Our starting design is a nanobody modelled against a protein containing the C-terminal domain of transcriptional coactivator p15 (PC4). Every structure and binding effect we discuss is computed, and none is a laboratory measurement.

Here is the target: MEENETLHTSADLADSEASVGPFRTLDGDTYWKLGDPRSMRRVVVRKYRGQVLIDVREYYRDPGSGEELPGRKGISLTAKQFRALQSLLPDIEVALQQLSRGD

And here is the starting nanobody: QVQLQESGGGLVQAGDSLRLSCAASGRTFEINIMGWFRQAPGKEREFVAGINWDGSRTHYADFVKGRFTISRDNVKNTVYLQMNSLKPEDTAVYYCAALEDFFILRRPEDWDYWGQGTQVTVSS

Computed backbone of the complex, before any changes:
Amino acid sequence: MEENETLHTSADLADSEASVGPFRTLDGDTYWKLGDPRSMRRVVVRKYRGQVLIDVREYYRDPGSGEELPGRKGISLTAKQFRALQSLLPDIEVALQQLSRGD
Amino acid sequence: QVQLQESGGGLVQAGDSLRLSCAASGRTFEINIMGWFRQAPGKEREFVAGINWDGSRTHYADFVKGRFTISRDNVKNTVYLQMNSLKPEDTAVYYCAALEDFFILRRPEDWDYWGQGTQVTVSS
């Protein structure tokens, strides 16, 4: 292929779709990778004490086992909090777009 | 604050069993995860086992699988480590630890509260 470029084509789309999920944790929870292919961040959907939690968290590769394990940097949302976040995405996108344009 | 106190360590022979206990006191309602780590002389502290609030999830280090069992009693705010088929390489100071987080974390630096440790010595 060509030299490594920052601007990408159909190869980026195929690579992005192939690498994001869903996957299973060792405990059987469903997760997706969040960010670029080298990202060690995940969105995990799990059940805890009868409630569904959506967790966004950093993971790391354990040097001893080679396993990808959860780190301390993360937060769990309840389903209610997640749906509130979901309803805010259009407004967040506007803010993101303004900062990207310098607005 | 949360205080953790281990008990049950001692000197045993290879092949013996030993049960460690760890009682939690203080603001225990903030604790979701409890676990055990160990540290042998000249080595770093390493994860042994962890258990979530209701015991529905347990994690064990690979070296422990099949020999140790973690359990908890939430009425007594106590976690246990049943250690069977002990080997000389299990000789270490065993530490109880606790987390406010909902995940069983494996790195010692990620845990919130620690006991002072109890010595387990396994002779051949």

We number residues sequentially along each chain, without an antibody numbering scheme. The binder sits on the target's strands and neighbouring loops, mostly through CDR3. There, F102 lies against target Y48 and S76, F103 against R46, D55, R57 and P70, and L105 along P70, G71 and R72. From CDR2, the binder's own R57 forms salt bridges with target D27 and D29, while in CDR1, N32 hydrogen-bonds to target Y48.

We compare each variant with the baseline, the best design so far. Mutations always refer to the binder.

## Proline at 102

Should we make F102P, recognition of the target is predicted to stay about the same. Proline keeps this CDR3 position's backbone hydrogen bond to target R46 and its packing on Y48, but loses S76. Binder N32 gains a hydrogen bond to target R49, which may compensate. We keep the starting design.

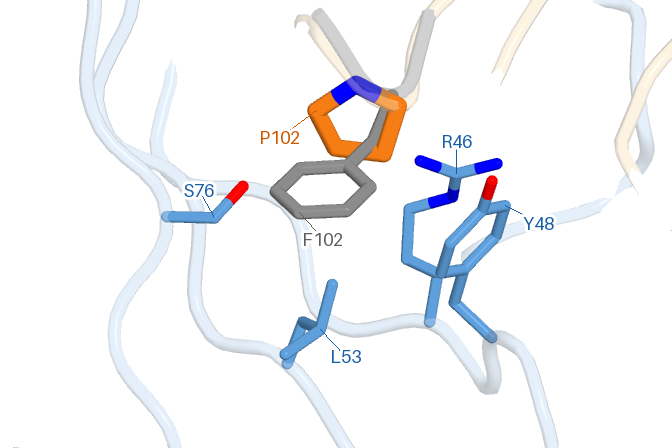
F102P beside target R46, Y48, L53 and S76, with the old side chain gray, the new one orange and target residues blue. Dashes in these pictures mark polar contacts in a single prediction; only those that persist from model to model count as bonds in the text.

## Positions 53 and 106

After W53R+R106S, the predicted affinity is far lower, and no reliable bound structure emerges. In the baseline, W53 in CDR2 rests on target R49, and R106 in CDR3 on target L69. Arginine beside R49 could be repelled, and serine may be too short to reach L69, but we cannot separate the two. Neither is kept.

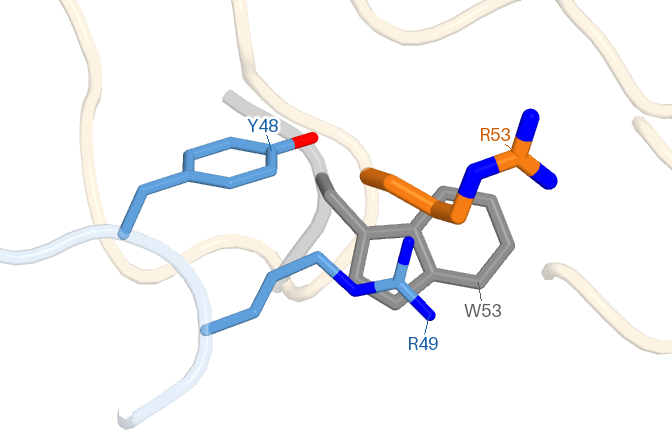
W53R with target Y48 and R49.

## Tyrosine at 102

For F102Y, the prediction is enhanced binding. Tyrosine preserves the backbone bond to target R46 and the packing on Y48 and S76, and it also reaches L53. The hydroxyl makes the side chain a little longer, which plausibly gives a fuller fit against these strands. F102Y enters the baseline.

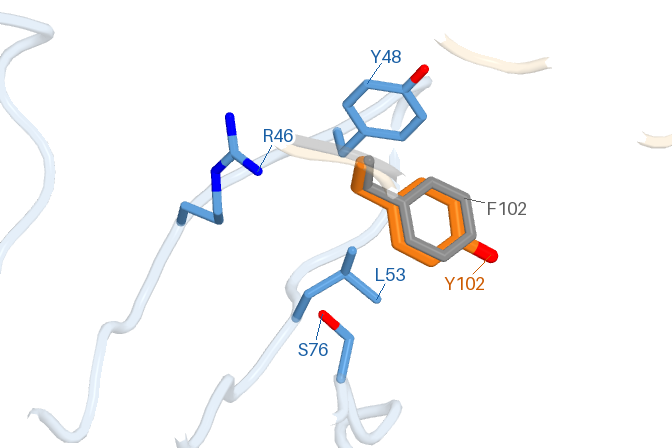
F102Y among target R46, Y48, L53 and S76.

## Positions 52 and 103

With N52E+F103M, we expect recognition to improve. N52 in CDR2 only grazes target Y48, whereas glutamate packs against it and forms a salt bridge with R46. Flexible methionine at 103 touches the same target residues as phenylalanine. Elsewhere, binder D54 settles against target R49, although binder D101 comes close to the similarly charged target D55.

The salt bridge is an attractive explanation, but the gain belongs to the pair, and we carry both forward.

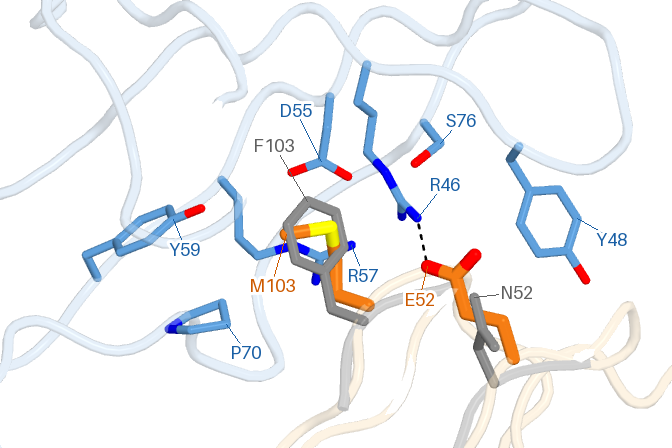
N52E+F103M with target R46, Y48, D55, R57 and P70.

## Positions 105 and 107

After L105R+R107A, the computed affinity is much lower. Arginine at 105 gives up leucine's contact with target P70 and brings a positive charge near target R57. Alanine at 107 loses the packing on target Y60. Other contacts shift too: binder H59 loses its hydrogen bond to target D27, while binder R106 gains a salt bridge to E67. Repulsion and lost packing could both contribute, and we keep neither mutation.

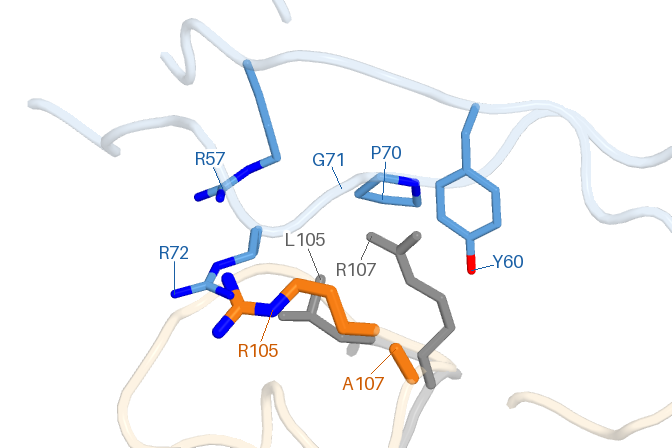
L105R+R107A with target R57, Y60, P70, G71 and R72.

## Positions 33 and 53

Turning to I33V+W53L, the prediction is stronger binding. Position 33 in CDR1 has no steady target contact with either side chain. Leucine at 53 gives up tryptophan's packing on target R49 and only brushes Y48, while binder D54 replaces E52 against Y48. Smaller side chains may let the loops settle differently, but the contacts offer no clear explanation. Both mutations join the baseline.

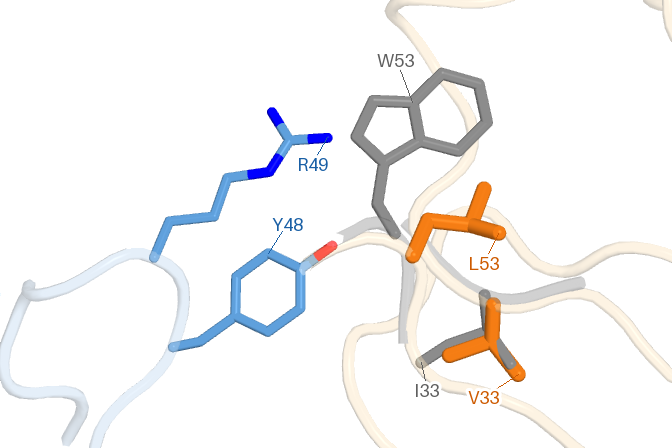
I33V+W53L with target Y48 and R49.

## Aspartate at 29

Should we make F29D, modelled recognition continues essentially unaltered. Neither side chain at this CDR1 position holds a contact with the target, which probably explains why so drastic a chemical change matters so little. Binder E52 regains its packing on target Y48, but the baseline stands.

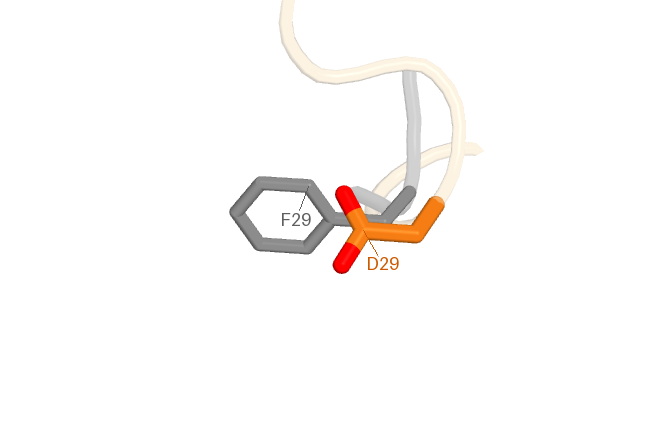
F29D, with no target residue near enough to be drawn.

## Proline at 102, isoleucine at 107

After Y102P+R107I, the predicted affinity is lower. Proline retains the backbone bond to target R46 and the contacts with Y48 and L53, but loses S76. Isoleucine still lies against target Y60. The smaller ring or the missing charge might be responsible, though the contacts change too little to tell us. We keep the baseline.

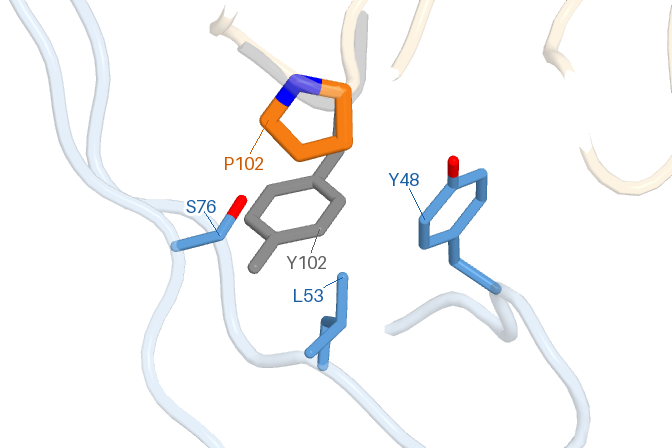
Y102P with target Y48, L53 and S76.

## Serine at 30

For E30S, the model sees little effect on binding. Neither glutamate nor serine makes a lasting target contact from this part of CDR1, so removing the charge apparently costs nothing at the interface. The mutation is not carried forward.

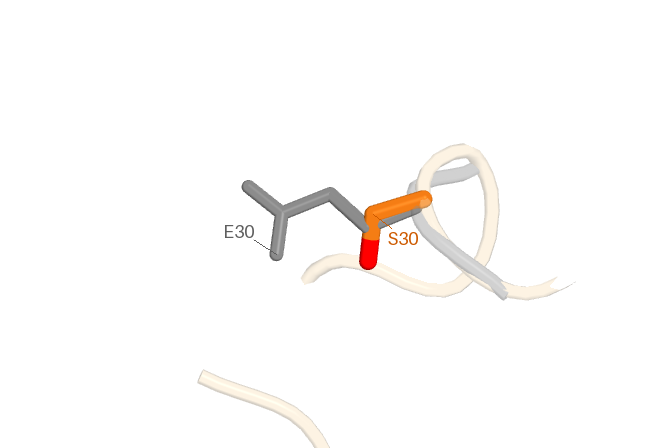
E30S, which has no target residue close enough to show.

## Prolines at 102 and 107

With Y102P+R107P, recognition is expected to deteriorate sharply. The model cannot place this variant with confidence, so we have no new contacts to read. The replaced residues lay against target Y48, L53, S76 and Y60. Proline restricts the backbone, and two in CDR3 may distort the loop that presents those contacts. Both are set aside.

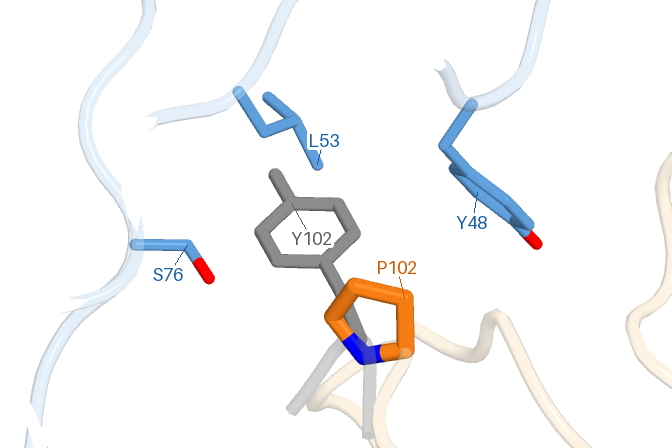
Y102P beside target Y48, L53 and S76.

## Isoleucine at 106

After R106I, the computed affinity is lower. Isoleucine packs on target L69 just as arginine does, but over in CDR2, binder H59 loses its hydrogen bond to target D27. Touching L69 thus seems insufficient. Arginine's length, or its charge near acidic target E67, may help position the binder, and we keep R106.

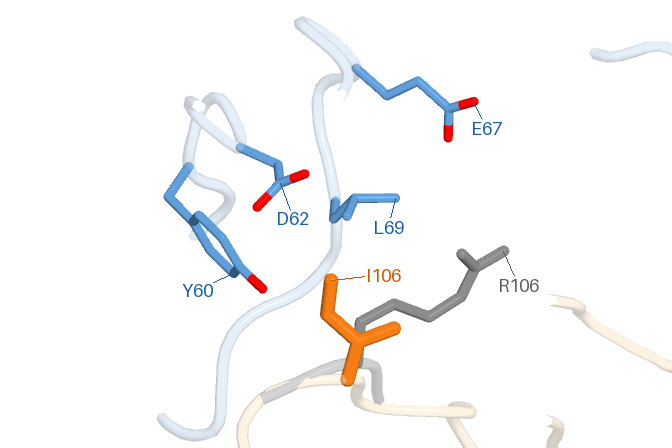
R106I with target Y60, D62, E67 and L69.

## Lysine at 57

Looking at R57K in CDR2, we predict about the same binding. Lysine reproduces arginine's packing on target D27, its salt bridges with D27 and D29, and its unfavourable proximity to R46. Either long, positive side chain seems to serve this acidic patch, and the baseline stays.

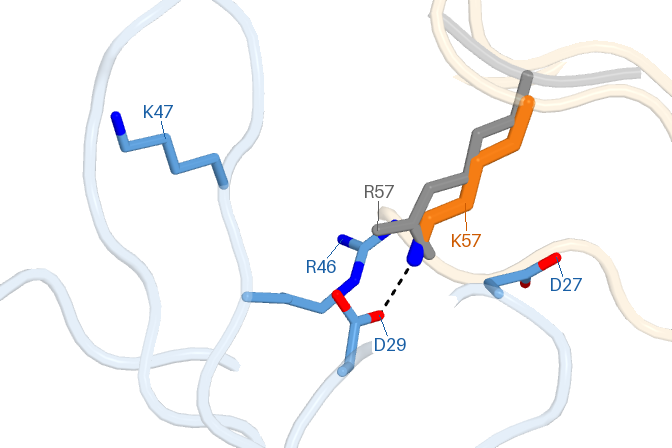
R57K with target D27, D29, R46 and K47.

## Methionine at 57

Should we make R57M, recognition is predicted to weaken. Methionine still rests on target D27 and removes the like charge near R46, but both salt bridges disappear. The likely cost is that the target's aspartates get no polar partner in return. We retain arginine.

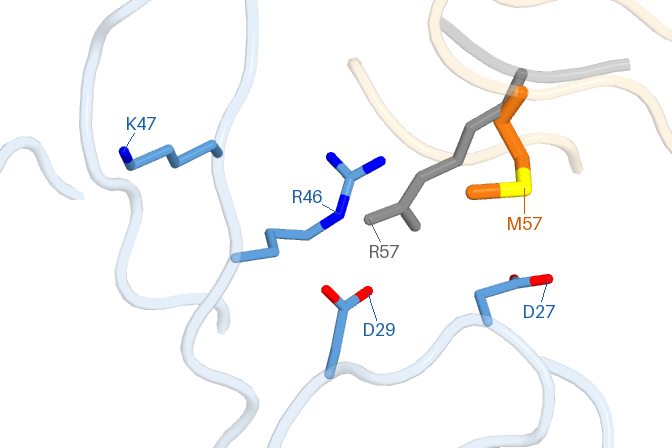
R57M beside target D27, D29, R46 and K47.

## Valine at 105

After L105V, the modelled affinity is far lower. Valine still touches target P70 and G71, but no longer reaches R72. Both side chains are hydrophobic, so we suspect shape: valine is shorter and branches closer to the backbone, while leucine spans this stretch of the target. Leucine stays.

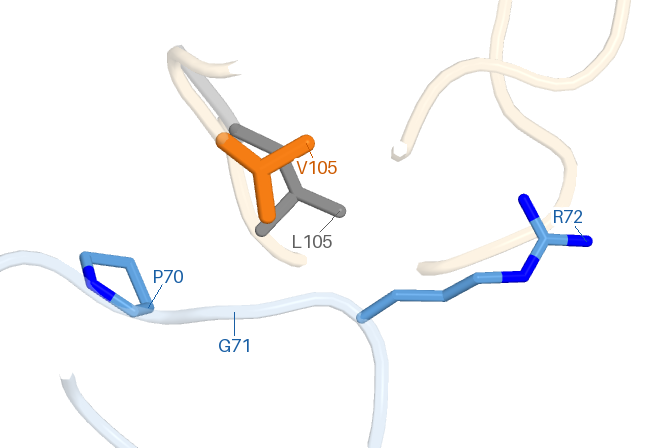
L105V along target P70, G71 and R72.

## Tyrosine at 57

For R57Y, predicted binding is roughly unchanged. The salt bridges go, but tyrosine hydrogen-bonds to target D29 and packs on D27, D29 and R46, with no positive charge to oppose R46. Alongside lysine and methionine, this suggests that a polar contact with the acidic patch matters more than charge itself. We keep the baseline.

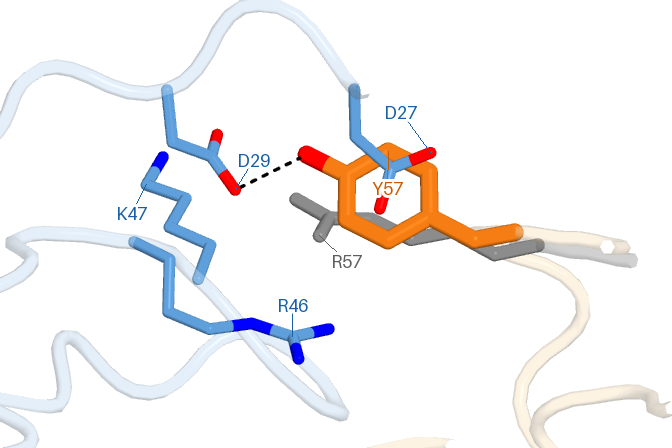
R57Y among target D27, D29, R46 and K47.

## Positions 102 and 103

With Y102P+M103F, we expect recognition to remain about level. Proline again keeps the backbone bond to target R46 and loses S76. Phenylalanine holds on to target D55 but trades R57 and P70 for R46, and binder D101 no longer sits near D55's negative charge. Gains and losses may cancel, and neither mutation is adopted.

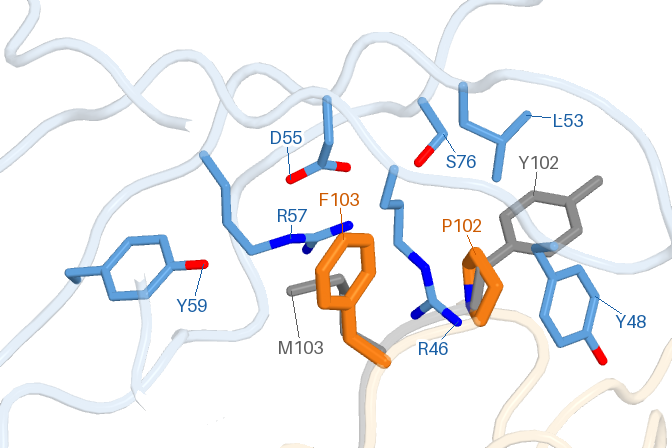
Y102P+M103F with target R46, Y48, L53, D55, R57 and S76.

## Positions 103 and 110

After M103L+D110Y, the predicted affinity falls steeply, and we get no trustworthy bound arrangement. In the baseline, M103 fits against target D55, R57 and P70, and D110 in CDR3 lies against target R72. Branched leucine may fit poorly, or tyrosine may be a bulky substitute for an acid beside arginine. We cannot tell which, and keep neither.

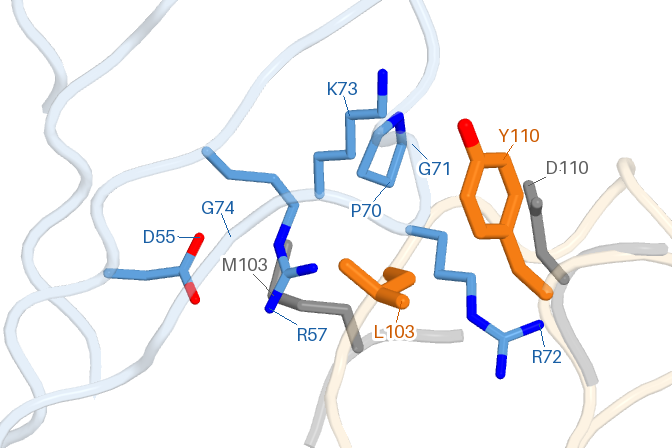
M103L+D110Y laid onto the baseline's pose, with target D55, R57, P70, G71 and R72.

## Positions 59 and 110

Turning to H59N+D110W, the prediction is reduced binding. Asparagine loses histidine's hydrogen bond to target D27. Tryptophan extends position 110's contacts from target R72 to Y60 and G71, but binder R107 loses Y60 and L105 loses G71. The large ring seems to displace its neighbours, although the lost hydrogen bond could matter as much. The baseline holds.

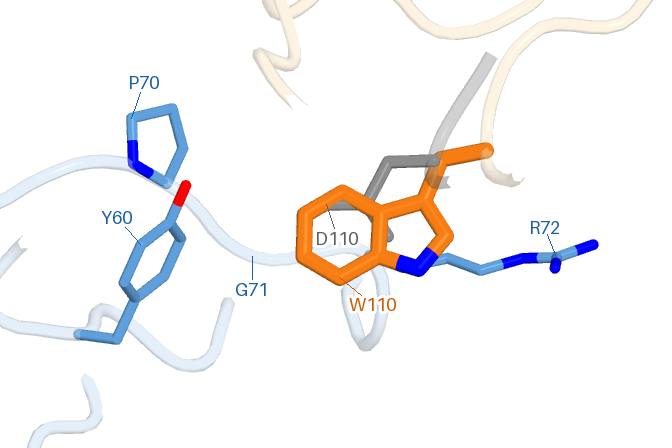
D110W with target Y60, P70, G71 and R72.

## Positions 52 and 102

Should we make E52N+Y102H, recognition is predicted to deteriorate greatly. Returning to asparagine removes the salt bridge to target R46. Histidine still touches Y48 and L53, but loses S76 and the backbone bond to R46. Binder N32 and D54 also lose contacts with Y48. Releasing both holds on R46 probably loosens this side of the interface, and neither mutation is kept.

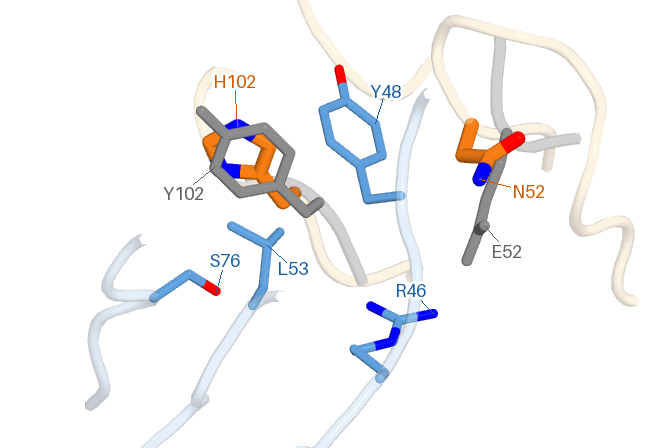
E52N+Y102H with target R46, Y48, L53 and S76.

## The resulting design

The best design overall carries I33V+N52E+W53L+F102Y+F103M. Its predicted binding is far better than that of the starting nanobody, though the modelled interface is only moderately confident.

Here is its sequence: QVQLQESGGGLVQAGDSLRLSCAASGRTFEINVMGWFRQAPGKEREFVAGIELDGSRTHYADFVKGRFTISRDNVKNTVYLQMNSLKPEDTAVYYCAALEDYMILRRPEDWDYWGQGTQVTVSS

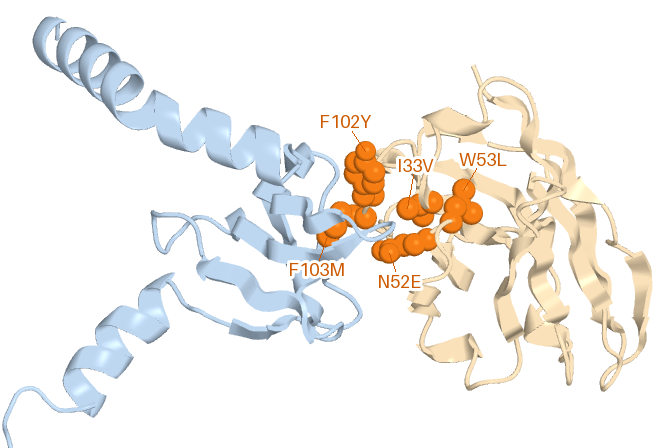
The whole final complex, with the target pale blue, the binder pale orange and the side chains that differ from the start as orange spheres.

## What this target wants

The predictions favor a binder that holds target R46 and Y48. Tyrosine at binder 102 bonds to R46 through its backbone and covers Y48, L53 and S76, and it is the only mutation predicted to help when made alone. Glutamate at 52 pairs with R46, while binder N32 and D54 support Y48. Methionine suits 103, against target D55, R57 and P70, though its individual benefit is unresolved.

They also favor leucine at 105, spanning target P70 to R72, and arginine at 106, against L69. Facing target D27 and D29, binder position 57 needs a side chain capable of polar contact: arginine, lysine or tyrosine. The case for keeping binder H59, R107 and D110 is less direct, since each changes only alongside another mutation. Binder positions 29 and 30 tolerate the substitutions tried.

What the predictions suggest we avoid is valine at 105, isoleucine at 106, a nonpolar side chain at 57, and losing both bonds to target R46. With less certainty, they also argue against a positive charge at 53 or 105, a bulky aromatic at 110, and prolines at both 102 and 107.